Mutating a nanobody against an archaeal MoaD/ThiS family protein

The target is a MoaD/ThiS family protein from Heimdallarchaeum.

Target sequence: MNIKEYAALQILFHPSIPISQKKMEKRVKKGLTIGQALIETLKENEEAFNYLVKNEKIRPGFLILNNKIELKTTGKLESKIEGDLTIRIIPISHGG

Starting nanobody, numbered sequentially rather than by an antibody scheme: EVQLVESGGGLVQAGGSLRLSCVASGIDGPLFLMAWYRQPPGNERDWVATIVGSIILYADSVKGRFTVSRDNAKNTLYLQMNSLEPEDTATYYCWDDFEEIWGQGTLVTVSS

Predicted structure:
Amino acid sequence: MNIKEYAALQILFHPSIPISQKKMEKRVKKGLTIGQALIETLKENEEAFNYLVKNEKIRPGFLILNNKIELKTTGKLESKIEGDLTIRIIPISHGG
Amino acid sequence: EVQLVESGGGLVQAGGSLRLSCVASGIDGPLFLMAWYRQPPGNERDWVATIVGSIILYADSVKGRFTVSRDNAKNTLYLQMNSLEPEDTATYYCWDDFEEIWGQGTLVTVSS
């Protein structure tokens, strides 16, 4: 495995998300989109995948943040991974 | 360096109200992702509320009774607590998610 071909992806789940594991890490291949890498990583935790993903996409009703940038509304989920990153997933109450 | 200082805790009778403040220093720009937690005596620290940008989330146990607000000019996060019950007794903590720091906490005691 060539370390320069991979980056560390960390996912932090907001405490209101009912997933017992609050943090996930996976080394992902550079050149994947952030969206693709998120789905691949979430698949490794059945609880997280079932809660967050439908039809190979993150369900509506969640913010997906890299630092202060919301990746869905800015189109950044289609950006390619070029280095290590930390993604925060935060639910948005949509009818609450 | 970022620091968080909570204040406004105290002793209050059931049914009463308190307003907590969390003053953040050393932050450039507006408060973005912050939260209130509480630790009841002898228990784990529990999530209470989160503010992220303009969105505010509440734990079910406090929804409708507690309100979070922010004053960006003062770098201050507030927690207005109404209709307090004895089970709200706890040390209340402010949390800055990006800086990963806690405040010192402020004790709230609700007497029956």
């Amino acid at each position: 495995m060539n370390i320069k071909e991979y980056a560390a992806l960390q996912i932090l789940f907001h405490p209101s998300i009912p997933i017992s594991q609050k943090k996930m890490e996976k080394r992902v291949k550079k050149g994947l989109t952030i969206g693709q890498a998120l789905i691949e990583t979430l698949k490794e935790n059945e609880e997280a995948f079932n809660y967050l993903v439908k039809n190979e996409k993150i369900r509506p009703g969640f913010l997906i943040l890299n630092n202060k940038i919301e990746l869905k509304t800015t189109g950044k989920l289609e950006s390619k991974i070029e280095g290590d990153l930390t993604i925060r997933i935060i639910p948005i109450s949509h009818g609450g | 360096e970022v620091q968080l200082v909570e204040s406004g805790g105290g002793l209050v009778q059931a049914g009463g109200s308190l307003r907590l403040s969390c003053v953040a220093s050393g932050i450039d720009g507006p408060l973005f992702l912050m939260a209130w937690y509480r630790q009841p005596p002898g228990n784990e620290r529990d999530w209470v509320a989160t503010i992220v940008g303009s969105i505010i989330l509440y734990a079910d146990s406090v929804k409708g009774r507690f309100t979070v607000s922010r004053d960006n000019a003062k770098n201050t996060l507030y927690l207005q607590m109404n209709s307090l019950e004895p089970e709200d007794t706890a040390t209340y903590y402010c949390w800055d998610d990006f800086e990963e720091i806690w405040g010192q906490g402020t004790l709230v005691t609700v007497s029956s």

Every structure and binding outcome here is a computed prediction, and nothing has been measured.

Problem: The starting design is our first parent sequence. Its I55, in CDR2, rests against target L63. What is the predicted verdict on I55V?

Solution: Neutral, so the parent stays. The shorter valine leaves L63 and only grazes target I92, while binder L57 picks up target H14. The L63 contact seems dispensable here.

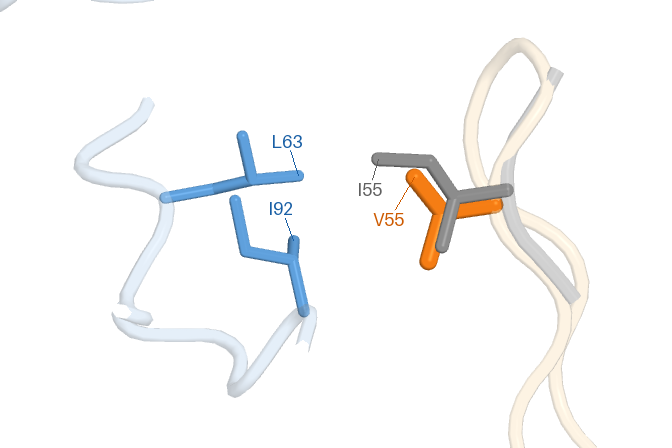
I55V near target L63 and I92, with the old side chain gray, the new one orange and target residues blue. Dashes in these pictures mark polar contacts in a single prediction; only those that persist from model to model count as bonds in the text.

Problem: Binder L57, also in CDR2, lies against target P91. Is the L57Y variant predicted to bind more strongly?

Solution: No, it appears to bind far more weakly, and no reliable pose emerges. The aromatic ring may not fit where leucine does.

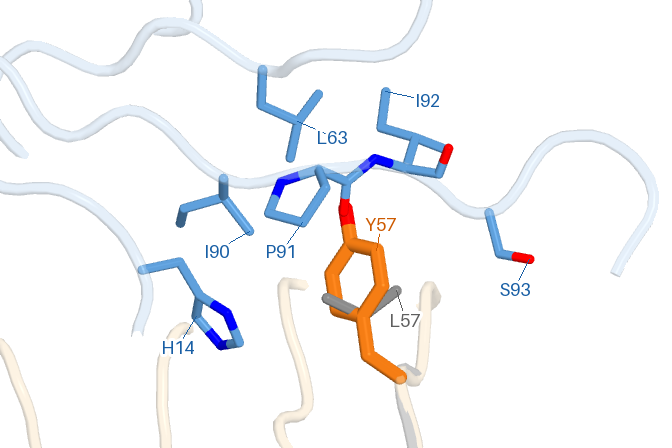
L57Y overlaid on the parent's pose, near target H14, P91 and I92.

Problem: Binder D97, in CDR3, touches target R88 and forms a salt bridge with it. Would the D97Y variant be predicted to bind more weakly than the parent sequence, or more strongly?

Solution: Much more weakly, most likely. Y97 makes a backbone hydrogen bond to R88, but its neutral side chain cannot replace the charge pairing, which probably explains the loss.

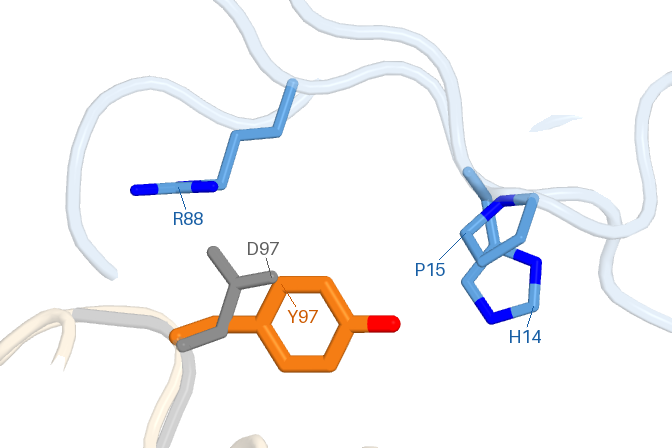
D97Y with target H14, P15 and R88.

Problem: L57M puts methionine in place of the binder leucine touching target P91. Keep or toss, binding-wise?

Solution: Toss; predicted binding worsens sharply, and the model cannot place the binder confidently. Methionine is hydrophobic too, so leucine's branched shape may matter.

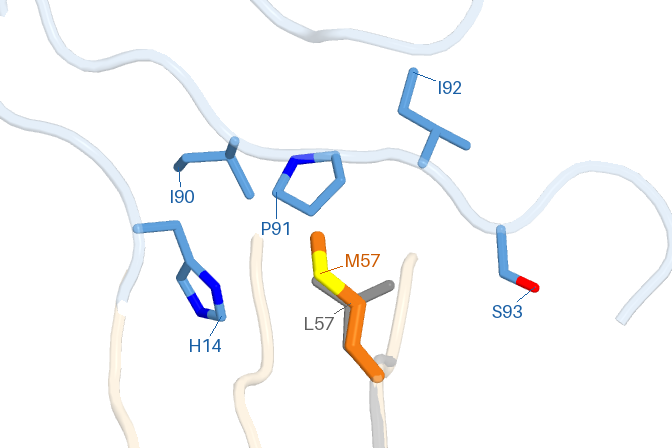
L57M overlaid on the parent's pose, near target I90, P91 and I92.

Problem: Binder T50, in CDR2, sits against target H14 and hydrogen bonds to it. What is the predicted verdict on T50P?

Solution: Strongly detrimental, with no dependable pose. Proline lacks threonine's hydroxyl and constrains the backbone, and either difference could be responsible.

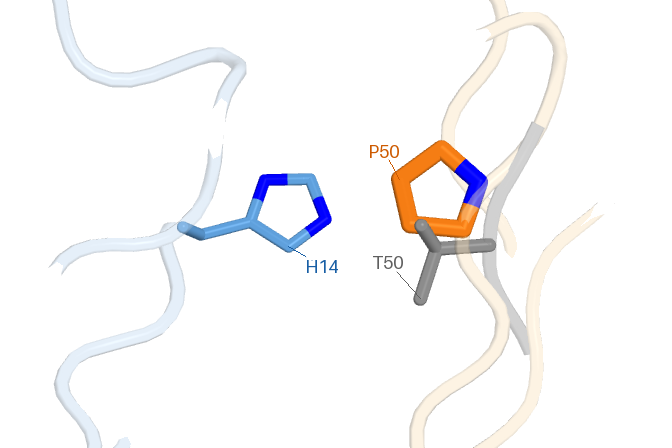
T50P overlaid on the parent's pose, beside target H14.

Problem: Binder V52, in CDR2, nestles against target L63 and I90. Is the V52P variant predicted to bind more strongly?

Solution: No, it appears far weaker, and its placement is uncertain. Proline may distort the backbone that presents valine to this hydrophobic patch.

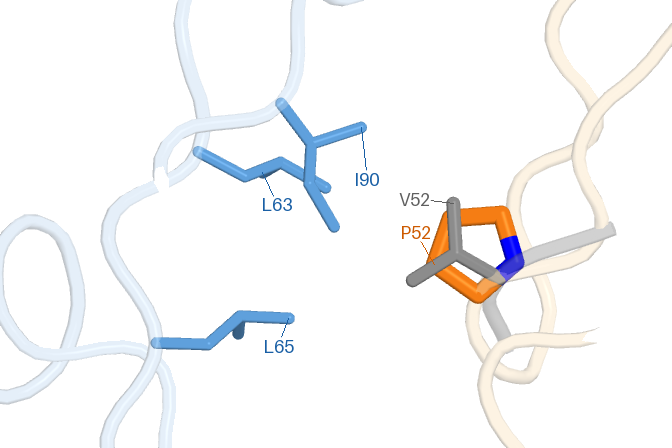
V52P with target L63, L65 and I90.

Problem: Binder F98, in CDR3, lies across target N67, K68 and R88. Would the model make the F98V variant weaker than the parent sequence, or stronger?

Solution: Probably neither; they are roughly equal, and F98 stays. Valine retains only N67, and binder I55 loses target L63. The ring's broader reach apparently adds little.

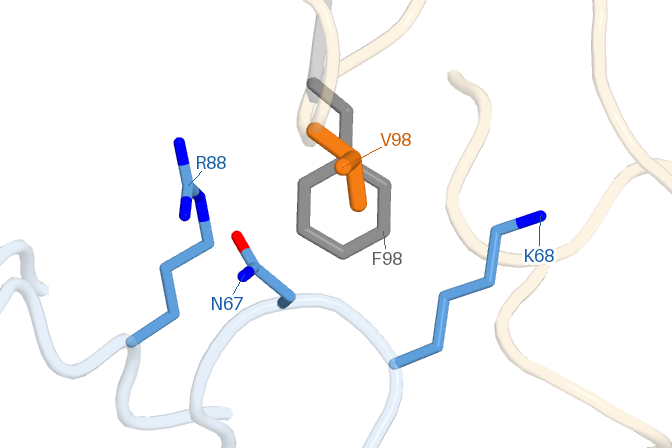
F98V with target N67, K68 and R88.

Problem: Binder L33, in CDR1, leans on target I90. L33E: keep or toss?

Solution: Toss; computed binding falls steeply, and no convincing pose is found. Burying a carboxylate against isoleucine is probably costly, even with target R88 nearby.

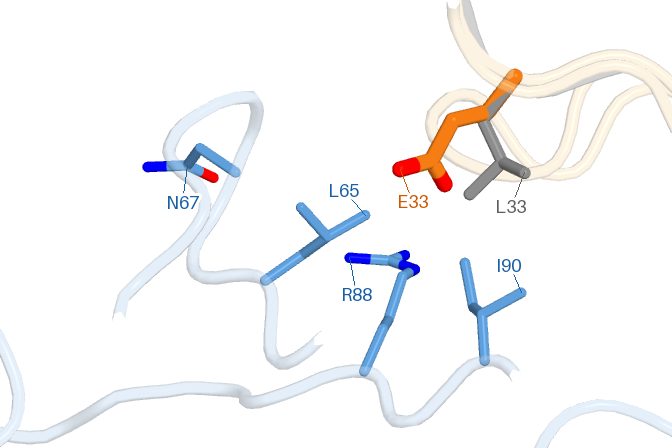
L33E overlaid on the parent's pose, near target L65, R88 and I90.

Problem: D97S puts serine where the binder's aspartate pairs with target R88. What is the predicted verdict?

Solution: Detrimental, though less so than tyrosine. S97 has a backbone hydrogen bond to R88 but no salt bridge, again suggesting that the charge contributes.

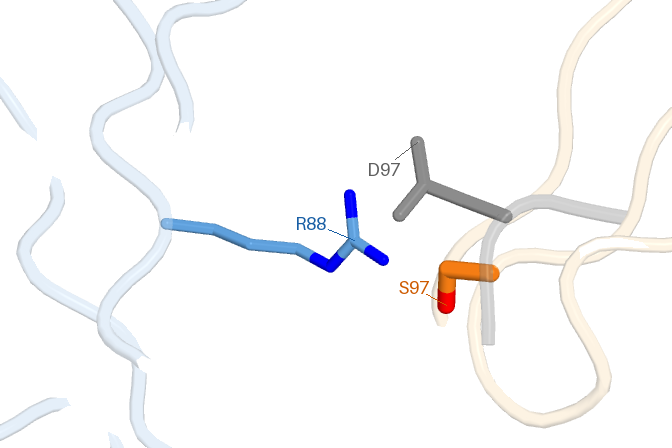
D97S beside target R88.

Problem: L57V shortens the binder side chain that meets target P91. Is this variant predicted to bind more strongly?

Solution: No, it appears to bind much more weakly, without a trustworthy pose. Valine is branched and hydrophobic, but may lack leucine's reach.

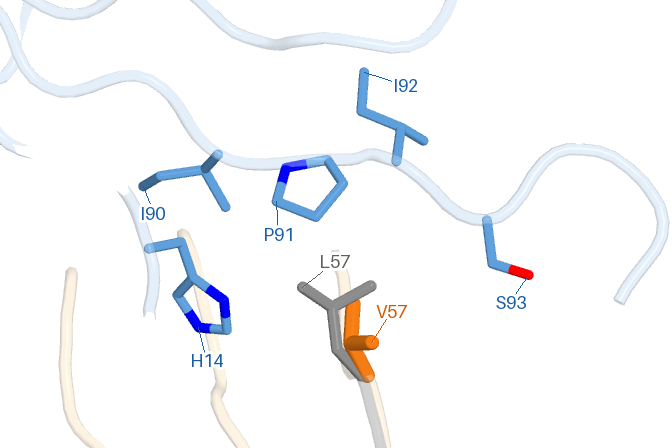
L57V overlaid on the parent's pose, near target I90, P91 and I92.

Problem: L57D brings a negative charge to the binder position facing target P91. Would predicted binding be weaker than the parent's, or stronger?

Solution: Far weaker, most likely, and the pose is unresolved. Aspartate branches much as leucine does, but a charge is probably a poor partner for proline's nonpolar ring.

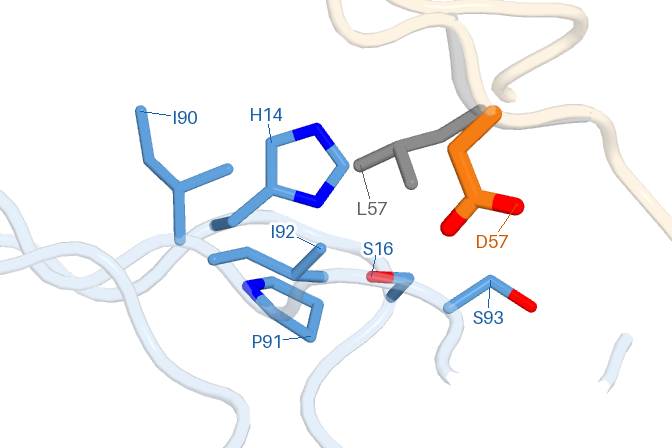
L57D overlaid on the parent's pose, near target H14, S16 and P91.

Problem: Binder E100, in CDR3, only brushes target R88. E100Y: keep or toss?

Solution: Toss; modelled binding worsens greatly, and no credible pose remains. Such a faint contact does not explain the drop, though the bulky ring may be hard to accommodate.

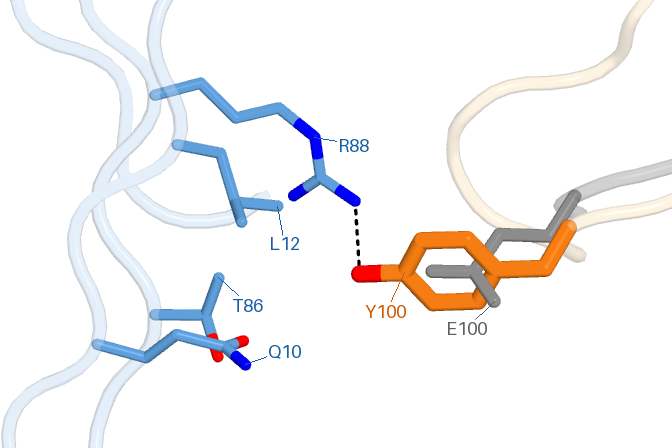
E100Y with target Q10, L12, T86 and R88.

Problem: L57N sets an uncharged amide where the binder's leucine meets target P91. What is the predicted verdict?

Solution: Strongly detrimental, once more without a reliable pose. Together, the substitutions here suggest that the site needs both leucine's shape and its nonpolar surface.

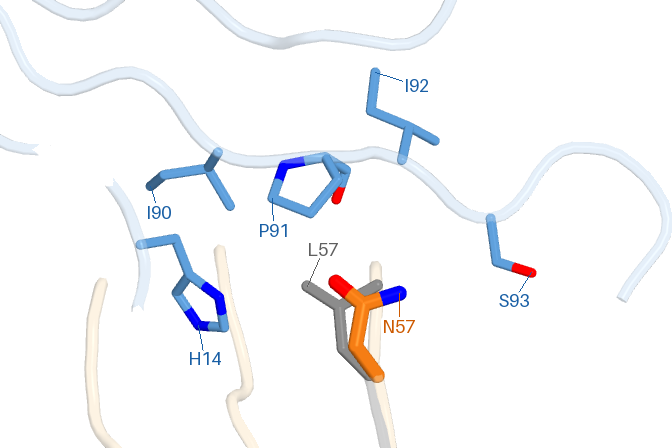
L57N overlaid on the parent's pose, near target H14, P91 and I92.

Problem: Binder P30, in CDR1, makes only glancing contact with target K68. Is the P30D variant predicted to bind more strongly?

Solution: Yes, it appears to, and it becomes the parent sequence. D30 still only grazes K68, so the contacts do not explain the gain. Longer-range attraction to the lysine or a more flexible loop might contribute.

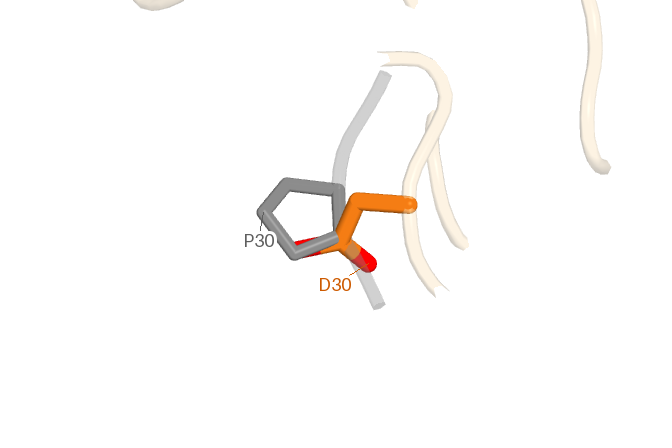
P30D, with no target residue close enough to draw.

Problem: In the new parent, binder D97 holds target R88 through packing, a salt bridge and a backbone hydrogen bond. Would the D97E variant be predicted to bind more weakly, or more strongly?

Solution: More weakly, most likely. Glutamate keeps the packing and salt bridge but loses the backbone bond. Its extra length probably spoils the geometry, so charge alone seems insufficient.

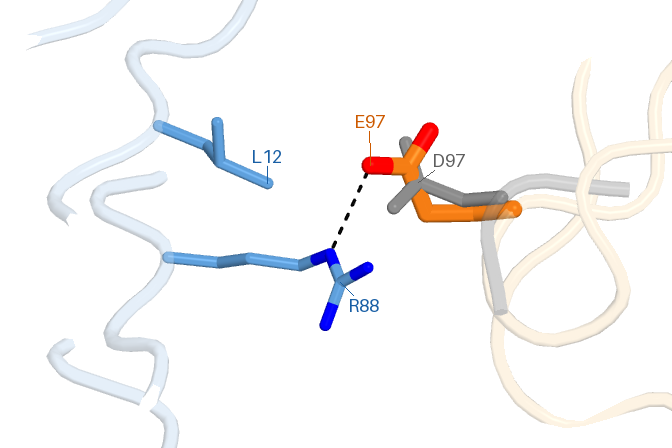
D97E with target L12 and R88.

Problem: D97G removes the binder side chain that pairs with target R88. Keep or toss?

Solution: Toss; predicted binding is far worse. The backbone bond survives, but the pose shifts. Binder W47, T50 and V52 lose their packing against target P15, H14 and I90, respectively. Binder E100 gains a salt bridge to R88 and L57 reaches target I92, without making up the loss. Aspartate seems to help hold the whole interface in register.

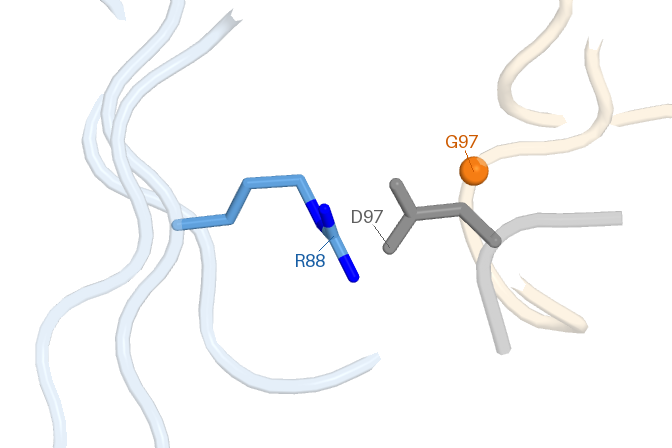
D97G beside target R88.

Problem: In the current parent, binder E100 has no consistent contact with the target. What is the predicted verdict on E100K?

Solution: Beneficial, so it joins P30D in the parent sequence. Yet K100 sits near the like charge of target R88, and binder D97 stops packing against that arginine while keeping its salt bridge. These contacts do not account for the improvement.

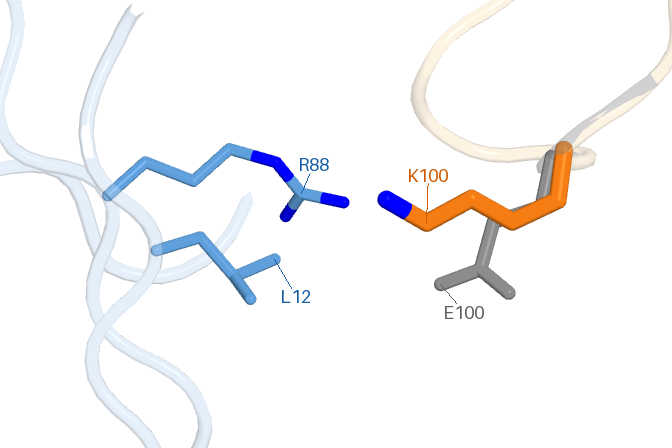
E100K with target L12 and R88.

Problem: Binder L33 now touches both R88 and I90 of the target. Is the L33Y variant predicted to bind more strongly?

Solution: Yes, it appears to, and the mutation is carried forward. Y33 touches the same residues, while binder V52 loses target L63. A broad, uncharged ring may cover the isoleucine and the arginine's flat face better than leucine does.

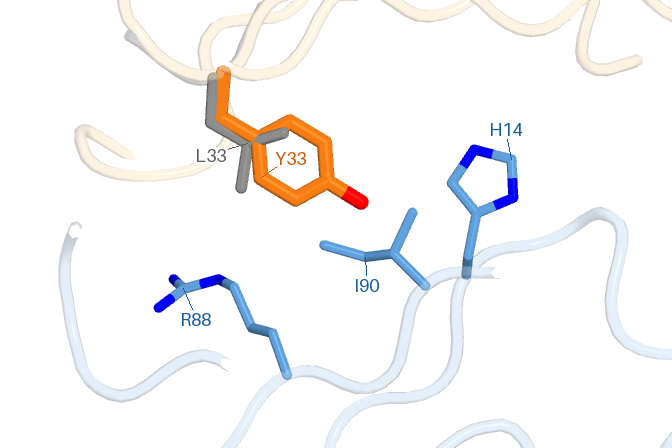
L33Y with target H14, R88 and I90.

Problem: Binder I56, in CDR2, makes no lasting contact with the target. Would the model make the I56L variant weaker than the parent sequence, or stronger?

Solution: Probably neither; they are roughly equal, so I56 stays. Leucine makes no lasting contact either, consistent with a conservative swap outside the interface.

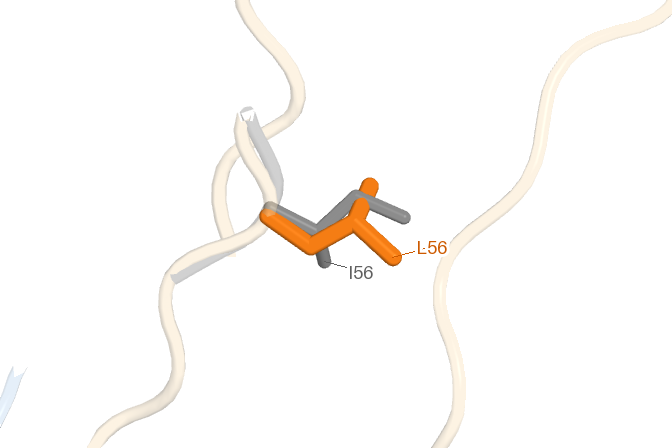
I56L, with no target residue close enough to draw.

The best design carries P30D, E100K and L33Y. It is predicted to bind far better than the starting nanobody, with a confidently modelled interface.

Final sequence: EVQLVESGGGLVQAGGSLRLSCVASGIDGDLFYMAWYRQPPGNERDWVATIVGSIILYADSVKGRFTVSRDNAKNTLYLQMNSLEPEDTATYYCWDDFEKIWGQGTLVTVSS

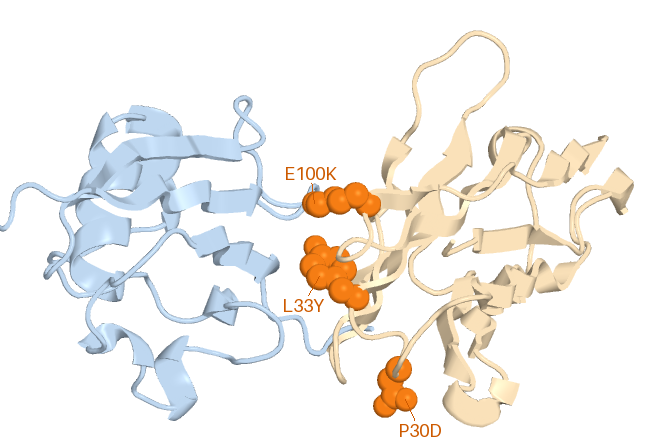
The final complex, with the target pale blue, the binder pale orange and side chains that differ from the start as orange spheres.

The predictions favor a binder that grips target R88 and fits closely around target H14, I90 and P91. At binder position 97 they favor aspartate, which combines a salt bridge with a backbone hydrogen bond to R88. At 33 they favor an uncharged side chain over R88 and I90, with tyrosine ahead of leucine. At 57 they favor leucine, which finally touches target H14, P91 and S93, over every alternative tried. Binder T50 supplies a hydrogen bond to H14, and V52 a small hydrophobic contact with I90. Binder W47, against target H14, P15 and S16, and F32, against K68, complete the interface but are untested.

At the margins, the predictions favor D30 and K100 for unclear reasons, and tolerate the hydrophobic swaps tried at 55, 56 and 98. They argue against proline at 50 or 52, glutamate at 33, tyrosine at 100, and replacing L57 or D97, even with a close chemical relative.